Engineer: What surface does this 63-residue minibinder cover on its target, a STAS/SEC14 domain-containing protein from Verrucomicrobiales?

Target: MGLEDLRATAAAVAEDPGWSPDLHGLVDFSKAKLDLTANDVLRLALLMRRDGYRTNGWLAFAVGDTAAYGLVRMLSHWSRTTDRSRIFSGREEAERWLNGHVGHVPPGFGSGFNAVYETPIRNAG

Starting binder: MKNKFLSKRDIEKAEKSLEDSGFHLVIKKIKRKEVDGKEQELDDGNYIDTENLIKFLKKLKKQ

Folding the sequences together gives this model.
């Protein structure tokens, strides 16, 4: 799964009749192979910042290994979503975190339980 | 209008990626409601997921 797969999928989401900037997102990469360079991640991050693609809600990511974790961490950094996103080792944890935030705005000043739900990937042990 | 993001190539590529890659997506639409003078988000159950997005893409292909 490379840049064009993800770009086309993002475009499909943006065209779905149910899309709006007020959505929360769960993106599960835990069973996917990400074939992305750092430049690919930057281009995806810039896409995520564009009108029509940008969301204001919570973002939960699930990753299956350390390489995917690094790519998604760069993505959240360059898309400027680190204050409202978390990266998990499995979809179930990501879903639980996201469901626990439904009904809350992303934190402006010190009101979240962000670190409690995040589980780092430990493959280089 | 911002509803022209998709070419036929994009539709086909997105559909294949959602079906084949082990990639899974859930996007939740949250209804907003005022509570105690401040706006809050409520889970109303509406969402985009991999299954309904694939159905949407298949519908577009028939046009």
């Amino acid at each position: 799964m490379g840049l064009e797969d993800l770009r086309a999928t993002a475009a499909a989401v943006a065209e779905d009749p149910g899309w709006s900037p007020d959505l929360h997102g769960l993106v599960d990469f835990s069973k996917a192979k990400l074939d992305l360079t750092a430049n690919d991640v930057l281009r995806l991050a810039l896409l995520m910042r564009r009108d029509g693609y940008r969301t204001n809600g919570w973002l939960a990511f699930a990753v299956g290994d350390t390489a995917a974790y690094g790519l998604v961490r760069m993505l959240s950094h360059w898309s400027r979503t680190t204050d409202r996103s978390r990266i998990f080792s499995g979809r179930e944890e990501a879903e639980r975190w996201l469901n626990g935030h439904v009904g809350h705005v992303p934190p402006g000043f010190g009101s979240g339980f962000n670190a409690v739900y995040e589980t780092p990937i430990r493959n280089a042990g | 209008m911002k509803n022209k993001f998709l070419s036929k190539r994009d539709i086909e590529k997105a559909e294949k990626s959602l079906e084949d890659s082990g990639f899974h997506l859930v996007i939740k639409k949250i209804k907003r409601k005022e509570v105690d003078g401040k706006e809050q988000e409520l889970d109303d159950g509406n969402y985009i997921d991999t299954e309904n997005l694939i159905k949407f893409l298949k519908k577009l292909k028939k046009q």

Analyst: Mainly the first helix, the following loop and a strand edge that pairs with the binder's own strand. All structures and binding outcomes here are computed, not measured. Mutated residues are the binder's; the partners they touch are the target's.

Engineer: The first variant has p.Lys4Phe, p.Phe23Asp and p.Lys28Ala. Lys4 grazes Glu15, Phe23 packs against Met1, Thr9, Val27 and Phe29, and Lys28 bonds to His24 and Asn99. What happens to complex formation?

Analyst: It is predicted to be disfavoured, with no reliable pose. Putting a charge into Phe23's largely hydrophobic site is a plausible cause.

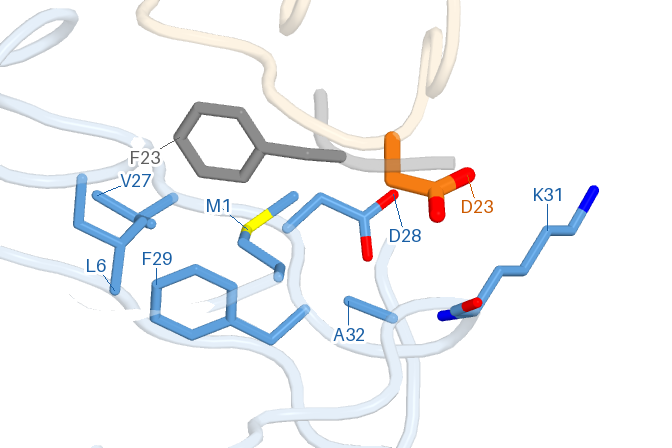
Binder p.Phe23Asp near target Met1, Val27 and Phe29, with old side chains gray, new ones orange and target residues blue. In every panel, a dashed line is a polar contact in that particular model; the description keeps to bonds found in a majority of the models.

Engineer: Do p.Lys2Ile, p.Leu25Met and p.Glu41Leu weaken or strengthen the grip? Lys2 grazes Glu15, Leu25 brushes Val13 and its surroundings, and Glu41 hydrogen-bonds to His24.

Analyst: They weaken the predicted grip. Met25 meets Val13 and Leu41 reaches Gly103 through Pro106, plus Phe109, but binder Phe23 loses Thr9 and binder Leu53 loses Asp16. Peripheral gains may not repay central losses.

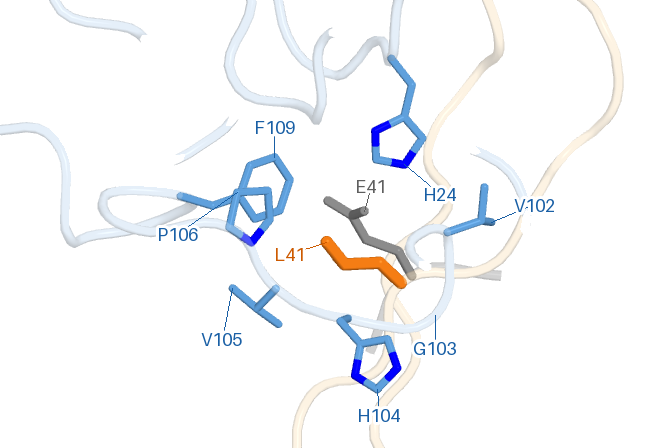
Binder p.Glu41Leu near target His24, Val105 and Phe109.

Engineer: Do p.Lys4Trp, p.Asp10Pro and p.Lys13Leu strengthen the hold? Lys4 grazes Glu15, while Asp10 and Lys13 form salt bridges with Arg7 and Asp5, respectively.

Analyst: No, predicted binding gets weaker, and placement is uncertain. Both bridging side chains go, and proline may distort the binder's first helix.

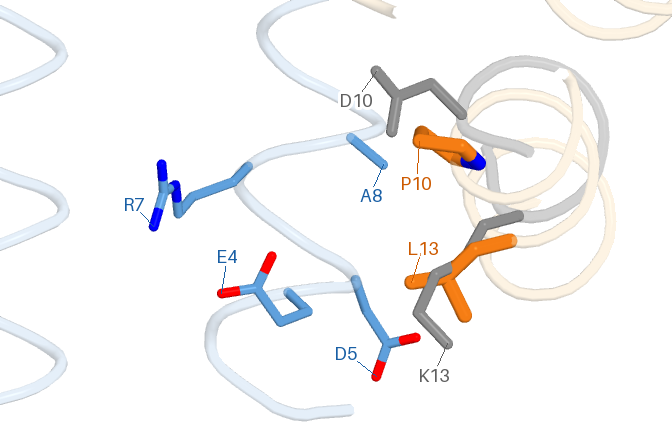
Binder p.Lys13Leu and p.Asp10Pro near target Asp5 and Arg7.

Engineer: How do p.Lys13Ile, p.Ser21Lys and p.Ile27Phe affect affinity? Lys13 touches Glu4, Asp5 and Ala8, Ser21 touches Met1, and Ile27 touches Leu23.

Analyst: Predicted affinity increases greatly, making this the working design. Ile13 keeps Ala8, Lys21 has no stable partner, and Phe27 spans Val13, Trp19, Leu23 and Gly25. The ring probably fills this hydrophobic patch better, though its contribution isn't isolated.

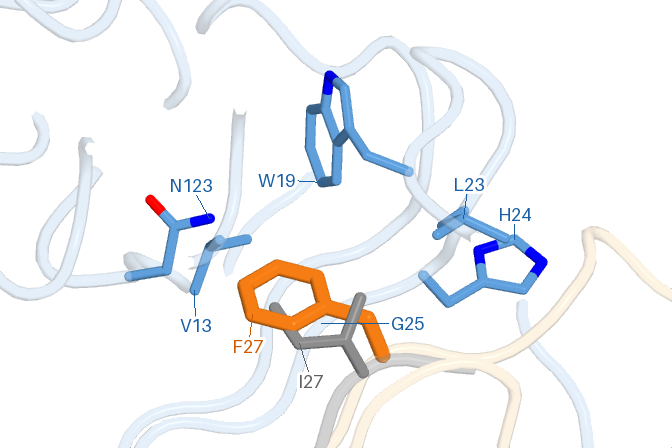
Binder p.Ile27Phe near target Val13, Trp19, Leu23 and Gly25.

Engineer: Are p.Leu6Met, p.Glu41His and p.Phe56Tyr likely to hurt? Leu6 rests on Ala11, Ala12 and Glu15, Glu41 now grazes Asn99 and Val102, and Phe56 covers Glu15 through Pro17.

Analyst: No, the predicted interaction stays about the same, so the working design stands. Met6 and Tyr56 preserve similar packing and add hydrogen bonds to Glu15, apparently making them adequate substitutes.

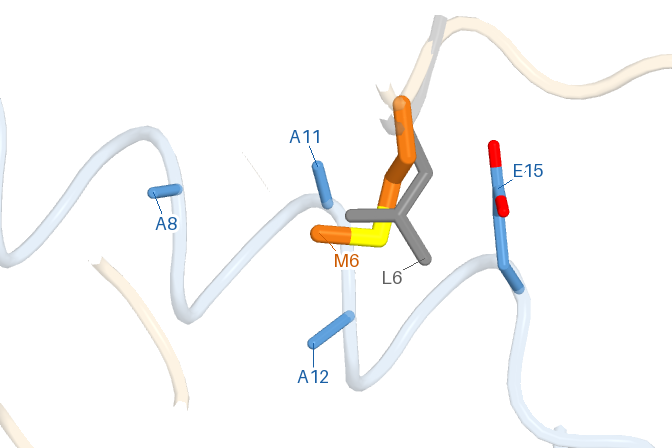
Binder p.Leu6Met near target Ala11, Ala12 and Glu15.

Engineer: With p.Asp10Lys, p.Tyr47Met and p.Leu57Phe, does it hold differently? Asp10 pairs with Arg7, Tyr47 touches Leu23, and Leu57 touches Ala12.

Analyst: Yes, it is predicted to lose much of its hold. Phe57 keeps Ala12, but Met47 leaves Leu23 and the Arg7 bridge disappears. Lysine probably sits poorly near that positive charge.

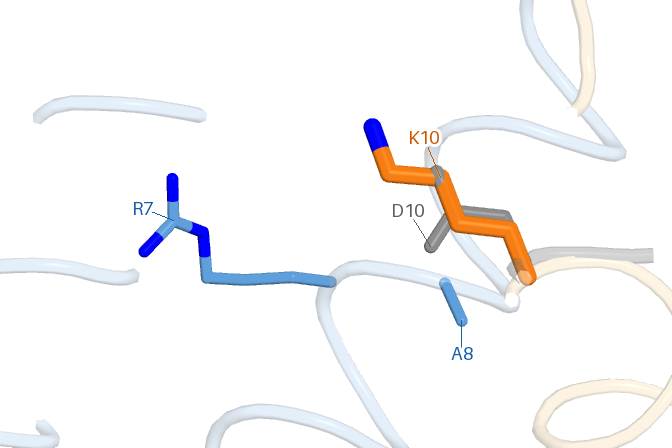
Binder p.Asp10Lys near target Arg7 and Ala8.

Engineer: What about complex formation with p.Glu41Leu, p.Ile48Glu and p.Phe56Leu? Glu41 skims Val102, Ile48 lies against Asp16, Gly18 and Trp19, and Phe56 covers Glu15 through Pro17.

Analyst: It is predicted to be disfavoured. Leu41 reaches Val105 and Phe109, but Leu56 keeps only Asp16, and Glu48 approaches that same acid. Repulsion and lost packing probably contribute.

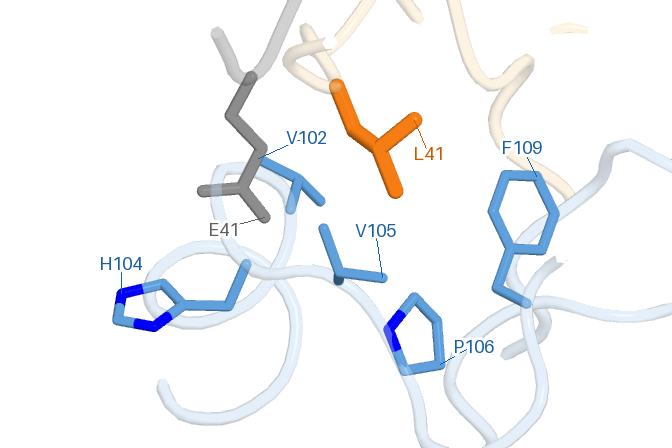
Binder p.Glu41Leu near target Val105 and Phe109, with the old binder overlaid on the new pose.

Engineer: How is the grip with p.Phe27Gln, p.Arg32Gln and p.Tyr47Lys? Phe27 fills the Trp19 patch, Arg32 grazes Val102 and Gly103, and Tyr47 touches Leu23.

Analyst: Much weaker in the prediction, without a dependable pose. Replacing two aromatic rings with polar side chains likely strips the hydrophobic cover from target Leu23.

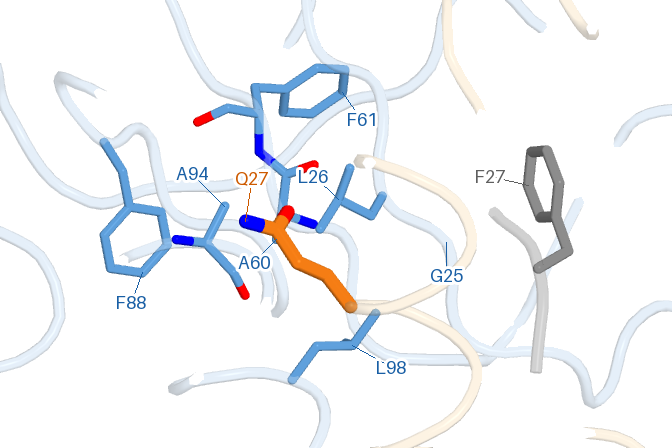
Binder p.Phe27Gln overlaid on the earlier pose, near target Gly25 and Leu26.

Engineer: Do p.Lys29Phe, p.Ile30Asn and p.Phe56Asn strengthen binding? Lys29 brushes Leu23 and His24, Ile30 touches Asp22 and His24, and Phe56 covers Glu15 through Pro17.

Analyst: No, modelled binding gets weaker. Phe29 gains packing on Leu23 and Asn30 keeps His24, but Asn56 only skims Asp16 and Pro17. As with leucine, the ring at 56 may be missed.

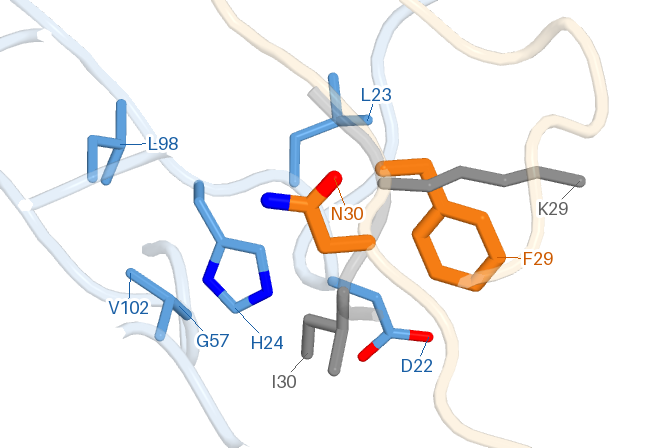
Binder p.Ile30Asn and p.Lys29Phe near target Asp22, Leu23 and His24.

Engineer: What do p.Leu6Pro, p.Asp10Trp and p.Lys28Met do to affinity? Leu6 lies on the first helix, Asp10 pairs with Arg7, and Lys28 bonds to His24 and Asn99.

Analyst: Predicted affinity falls sharply, and no trustworthy pose emerges. Proline's backbone constraint and the loss of the Arg7 partner are both suspects.

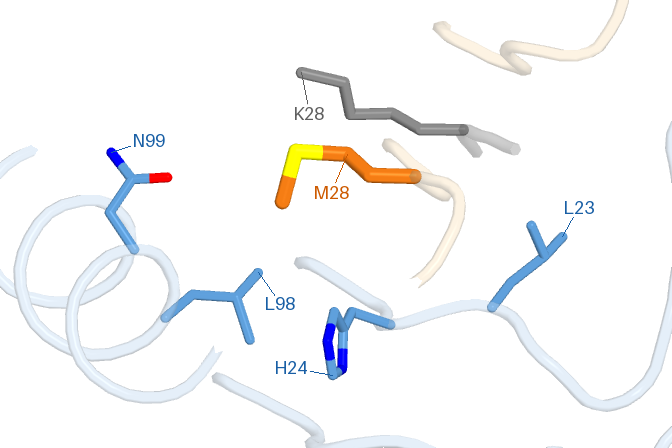
Binder p.Lys28Met near target His24 and Asn99.

Engineer: Would p.Phe23Gln, p.His24Phe and p.Ile48Lys hurt? Phe23 occupies the site beside Phe29, His24 touches Asp28 and Arg91, and Ile48 touches Asp16, Gly18 and Trp19.

Analyst: Yes, they are expected to hurt badly. Phe24 keeps the Asp28 backbone bond, Gln23 bonds to Arg91, and Lys48 bridges to Asp16. These polar links seemingly cannot replace the packing lost at 23 and against Trp19.

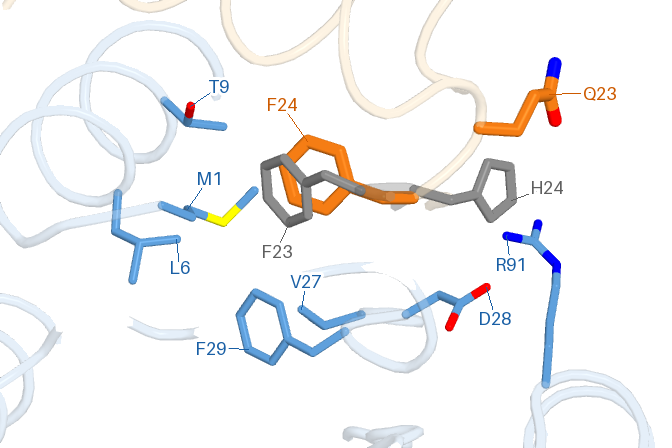
Binder p.His24Phe and p.Phe23Gln near target Asp28, Phe29 and Arg91.

Engineer: Does the hold change with p.Ala14Asn, p.Phe23Asp and p.Asn52Lys? Ala14 meets Ala8, Phe23 sits beside Phe29, and Asn52 grazes Asp16.

Analyst: Yes, the predicted hold is far weaker and the pose unresolved. Aspartate again faces a hydrophobic site, and Asn14 may crowd Ala8.

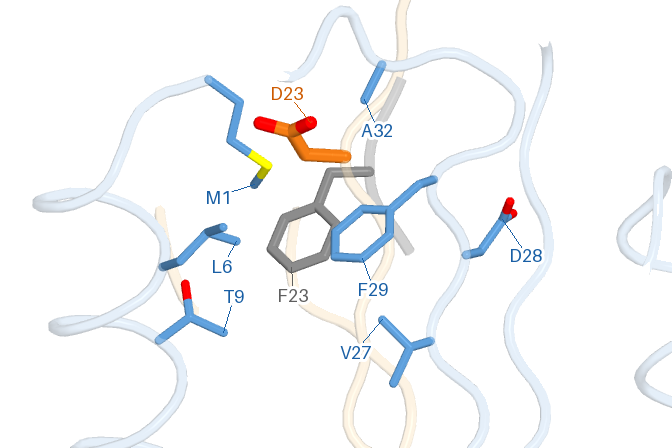
Binder p.Phe23Asp near target Met1, Thr9, Val27 and Phe29.

Engineer: How does complex formation respond to p.Lys4Leu, p.Phe5Arg and p.Gly22Asp? Lys4 now touches Ala14 and Glu15, Phe5 grazes Glu15, and Gly22 bonds to Ala32's backbone.

Analyst: It is predicted to be essentially unaffected, so nothing carries forward. Leu4 loses contact, Arg5 still grazes Glu15, and Asp22 shifts to Lys31. These loop positions appear to contribute little.

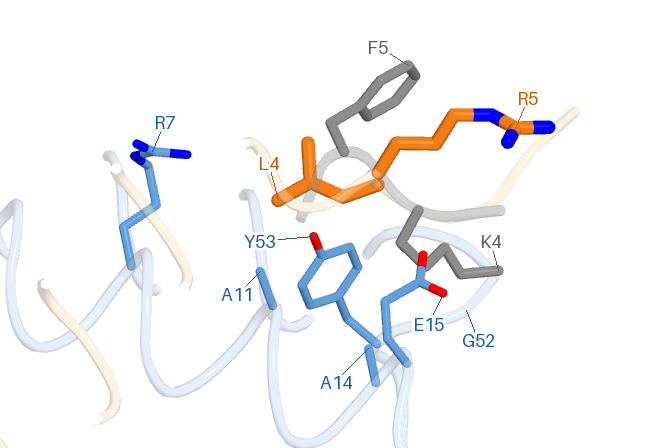
Binder p.Phe5Arg and p.Lys4Leu near target Ala14 and Glu15.

Engineer: Do p.His24Ser, p.Leu25Ile and p.Lys28Ala alter the grip? His24 and Lys28 make backbone bonds to target Asp28 and His24, Lys28 also reaches Asn99, and Leu25 brushes Val13.

Analyst: The predicted grip is essentially unchanged, and the working design stays. Ser24 bonds to Arg91, Ile25 touches Val27, and the Asn99 link goes. Both backbone bonds survive, suggesting that strand pairing matters more than these side chains.

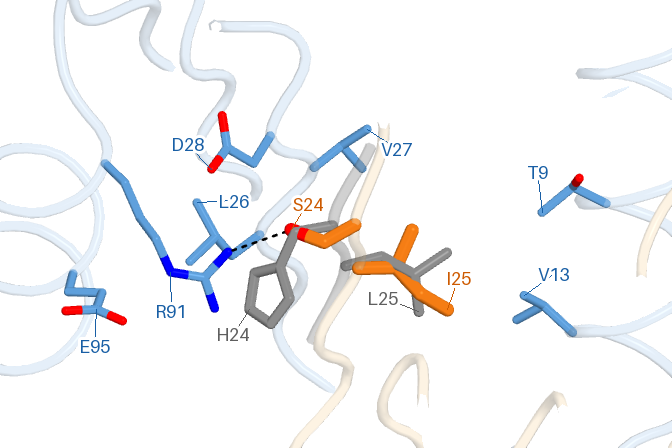
Binder p.His24Ser and p.Leu25Ile near target Val27, Asp28 and Arg91.

Engineer: Do p.Val26Ala, p.Lys28Arg and p.Arg32Gln strengthen binding? Val26 pairs with Leu26's backbone, Lys28 bonds to His24 and Asn99, and Arg32 grazes Val102 and Gly103.

Analyst: No, predicted binding stays roughly where it was, and none is kept. Gln32 touches Gly103, and Ala26 and Arg28 retain the hydrogen bonds, which probably explains the tolerance.

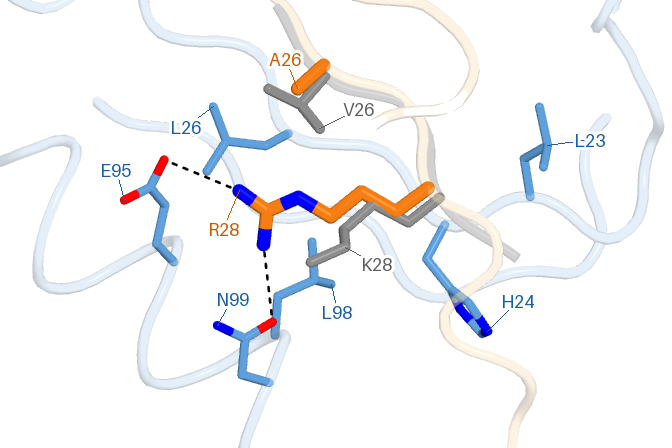
Binder p.Lys28Arg and p.Val26Ala near target His24, Leu26 and Asn99.

Engineer: What is the effect on affinity of p.Val26Asn, p.Arg32Tyr and p.Leu53Lys? Val26 pairs with Leu26, Arg32 grazes Gly103, and Leu53 packs against Ala12, Val13 and Asp16.

Analyst: Computed affinity drops steeply, with no reliable placement. Lys53 may bury a charge, and asparagine tends to suit strands poorly.

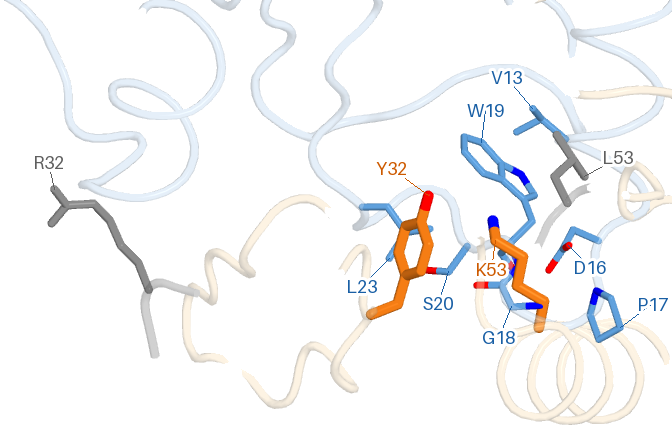
Binder p.Arg32Tyr and p.Leu53Lys overlaid on the earlier pose, near target Val13, Asp16 and Trp19.

Engineer: Are p.Lys29Phe, p.Glu41Gln and p.Tyr47Trp likely to hurt? Lys29 brushes Leu23 and His24, Glu41 grazes Asn99 and Val102, and Tyr47 touches Leu23.

Analyst: Yes, severely, according to the prediction, which finds no dependable pose. The contacts don't explain it, though two bulkier residues might crowd target Leu23.

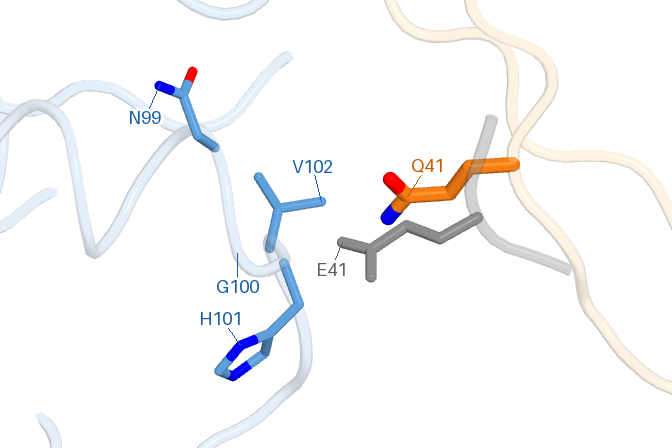
Binder p.Glu41Gln overlaid on the earlier pose, near target Asn99 and Val102.

Engineer: With p.Ser17Thr, p.Phe23Leu and p.Ile30Ala, does it hold differently? Ser17 hydrogen-bonds to Asp5, Phe23 touches Met1, Thr9, Val27 and Phe29, and Ile30 touches Asp22 and His24.

Analyst: Yes, it is predicted to hold better and becomes the working design. Thr17 packs against Met1 and Asp5, Leu23 keeps all but Val27, and Ala30 makes only light contact. Binder Lys21 also bridges to Asp5. The fit around Met1 may improve, but no single mutation can be credited.

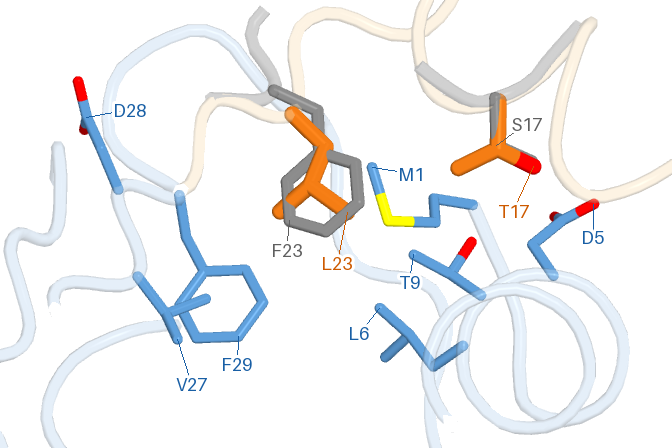
Binder p.Phe23Leu and p.Ser17Thr near target Met1, Asp5, Thr9 and Phe29.

Engineer: How does complex formation fare with p.Asp10Ile, p.Lys28Ala and p.Leu42Pro? Asp10 pairs with Arg7, Lys28 bonds to His24 and Asn99, and Leu42 has no stable partner.

Analyst: It is predicted to be strongly disfavoured, with the pose uncertain. Since Ala28 is tolerated in an earlier variant, the lost Arg7 partner or a proline-distorted loop is likelier responsible.

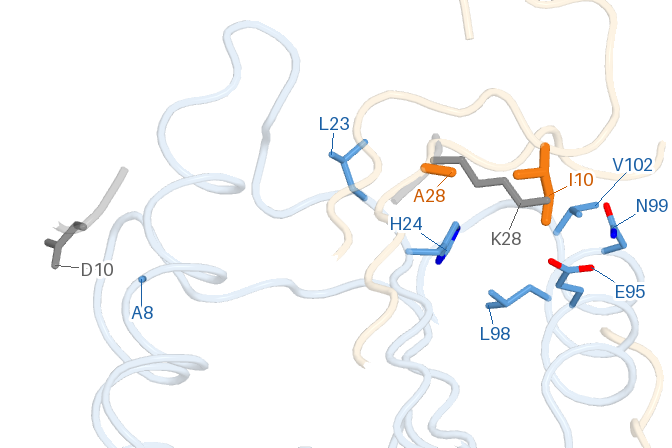
Binder p.Lys28Ala and p.Asp10Ile near target Ala8, His24 and Asn99.

Engineer: Which design is best overall?

Analyst: The one carrying p.Lys13Ile, p.Ser17Thr, p.Ser21Lys, p.Phe23Leu, p.Ile27Phe and p.Ile30Ala. Its interface is confidently modelled, and it is predicted to bind far better than the start.

Final binder: MKNKFLSKRDIEIAEKTLEDKGLHLVFKKAKRKEVDGKEQELDDGNYIDTENLIKFLKKLKKQ

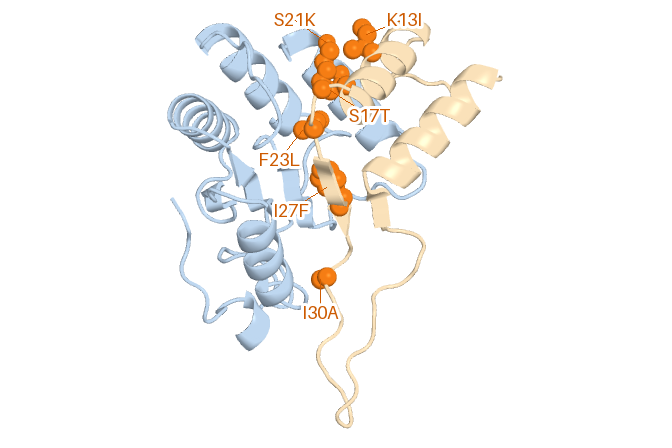
The whole final complex, target pale blue and binder pale orange, with side chains that differ from the start as orange spheres.

Engineer: So what does this target want from a binder?

Analyst: The predictions favour hydrophobic packing around a paired strand, although every variant combines mutations, so individual roles are inferred. Binder positions 24, 26 and 28 supply backbone bonds to target Asp28, Leu26 and His24, and accept some smaller side chains.

The favoured anchors are phenylalanine at binder 27 against target Val13, Trp19 and Leu23, leucine or phenylalanine at 23 against Met1, Thr9 and Phe29, isoleucine at 48 against Trp19, and leucine at 53 against Ala12 and Val13. An aromatic at 56 suits target Glu15 through Pro17. Binder Asp10 pairs with target Arg7, and every variant replacing it fares worse, as does every variant replacing binder Tyr47.

The predictions argue against polar or charged residues at the hydrophobic anchors, against proline at binder 6, 10 or 42, and against chasing peripheral contacts near target Val105 at the expense of central packing.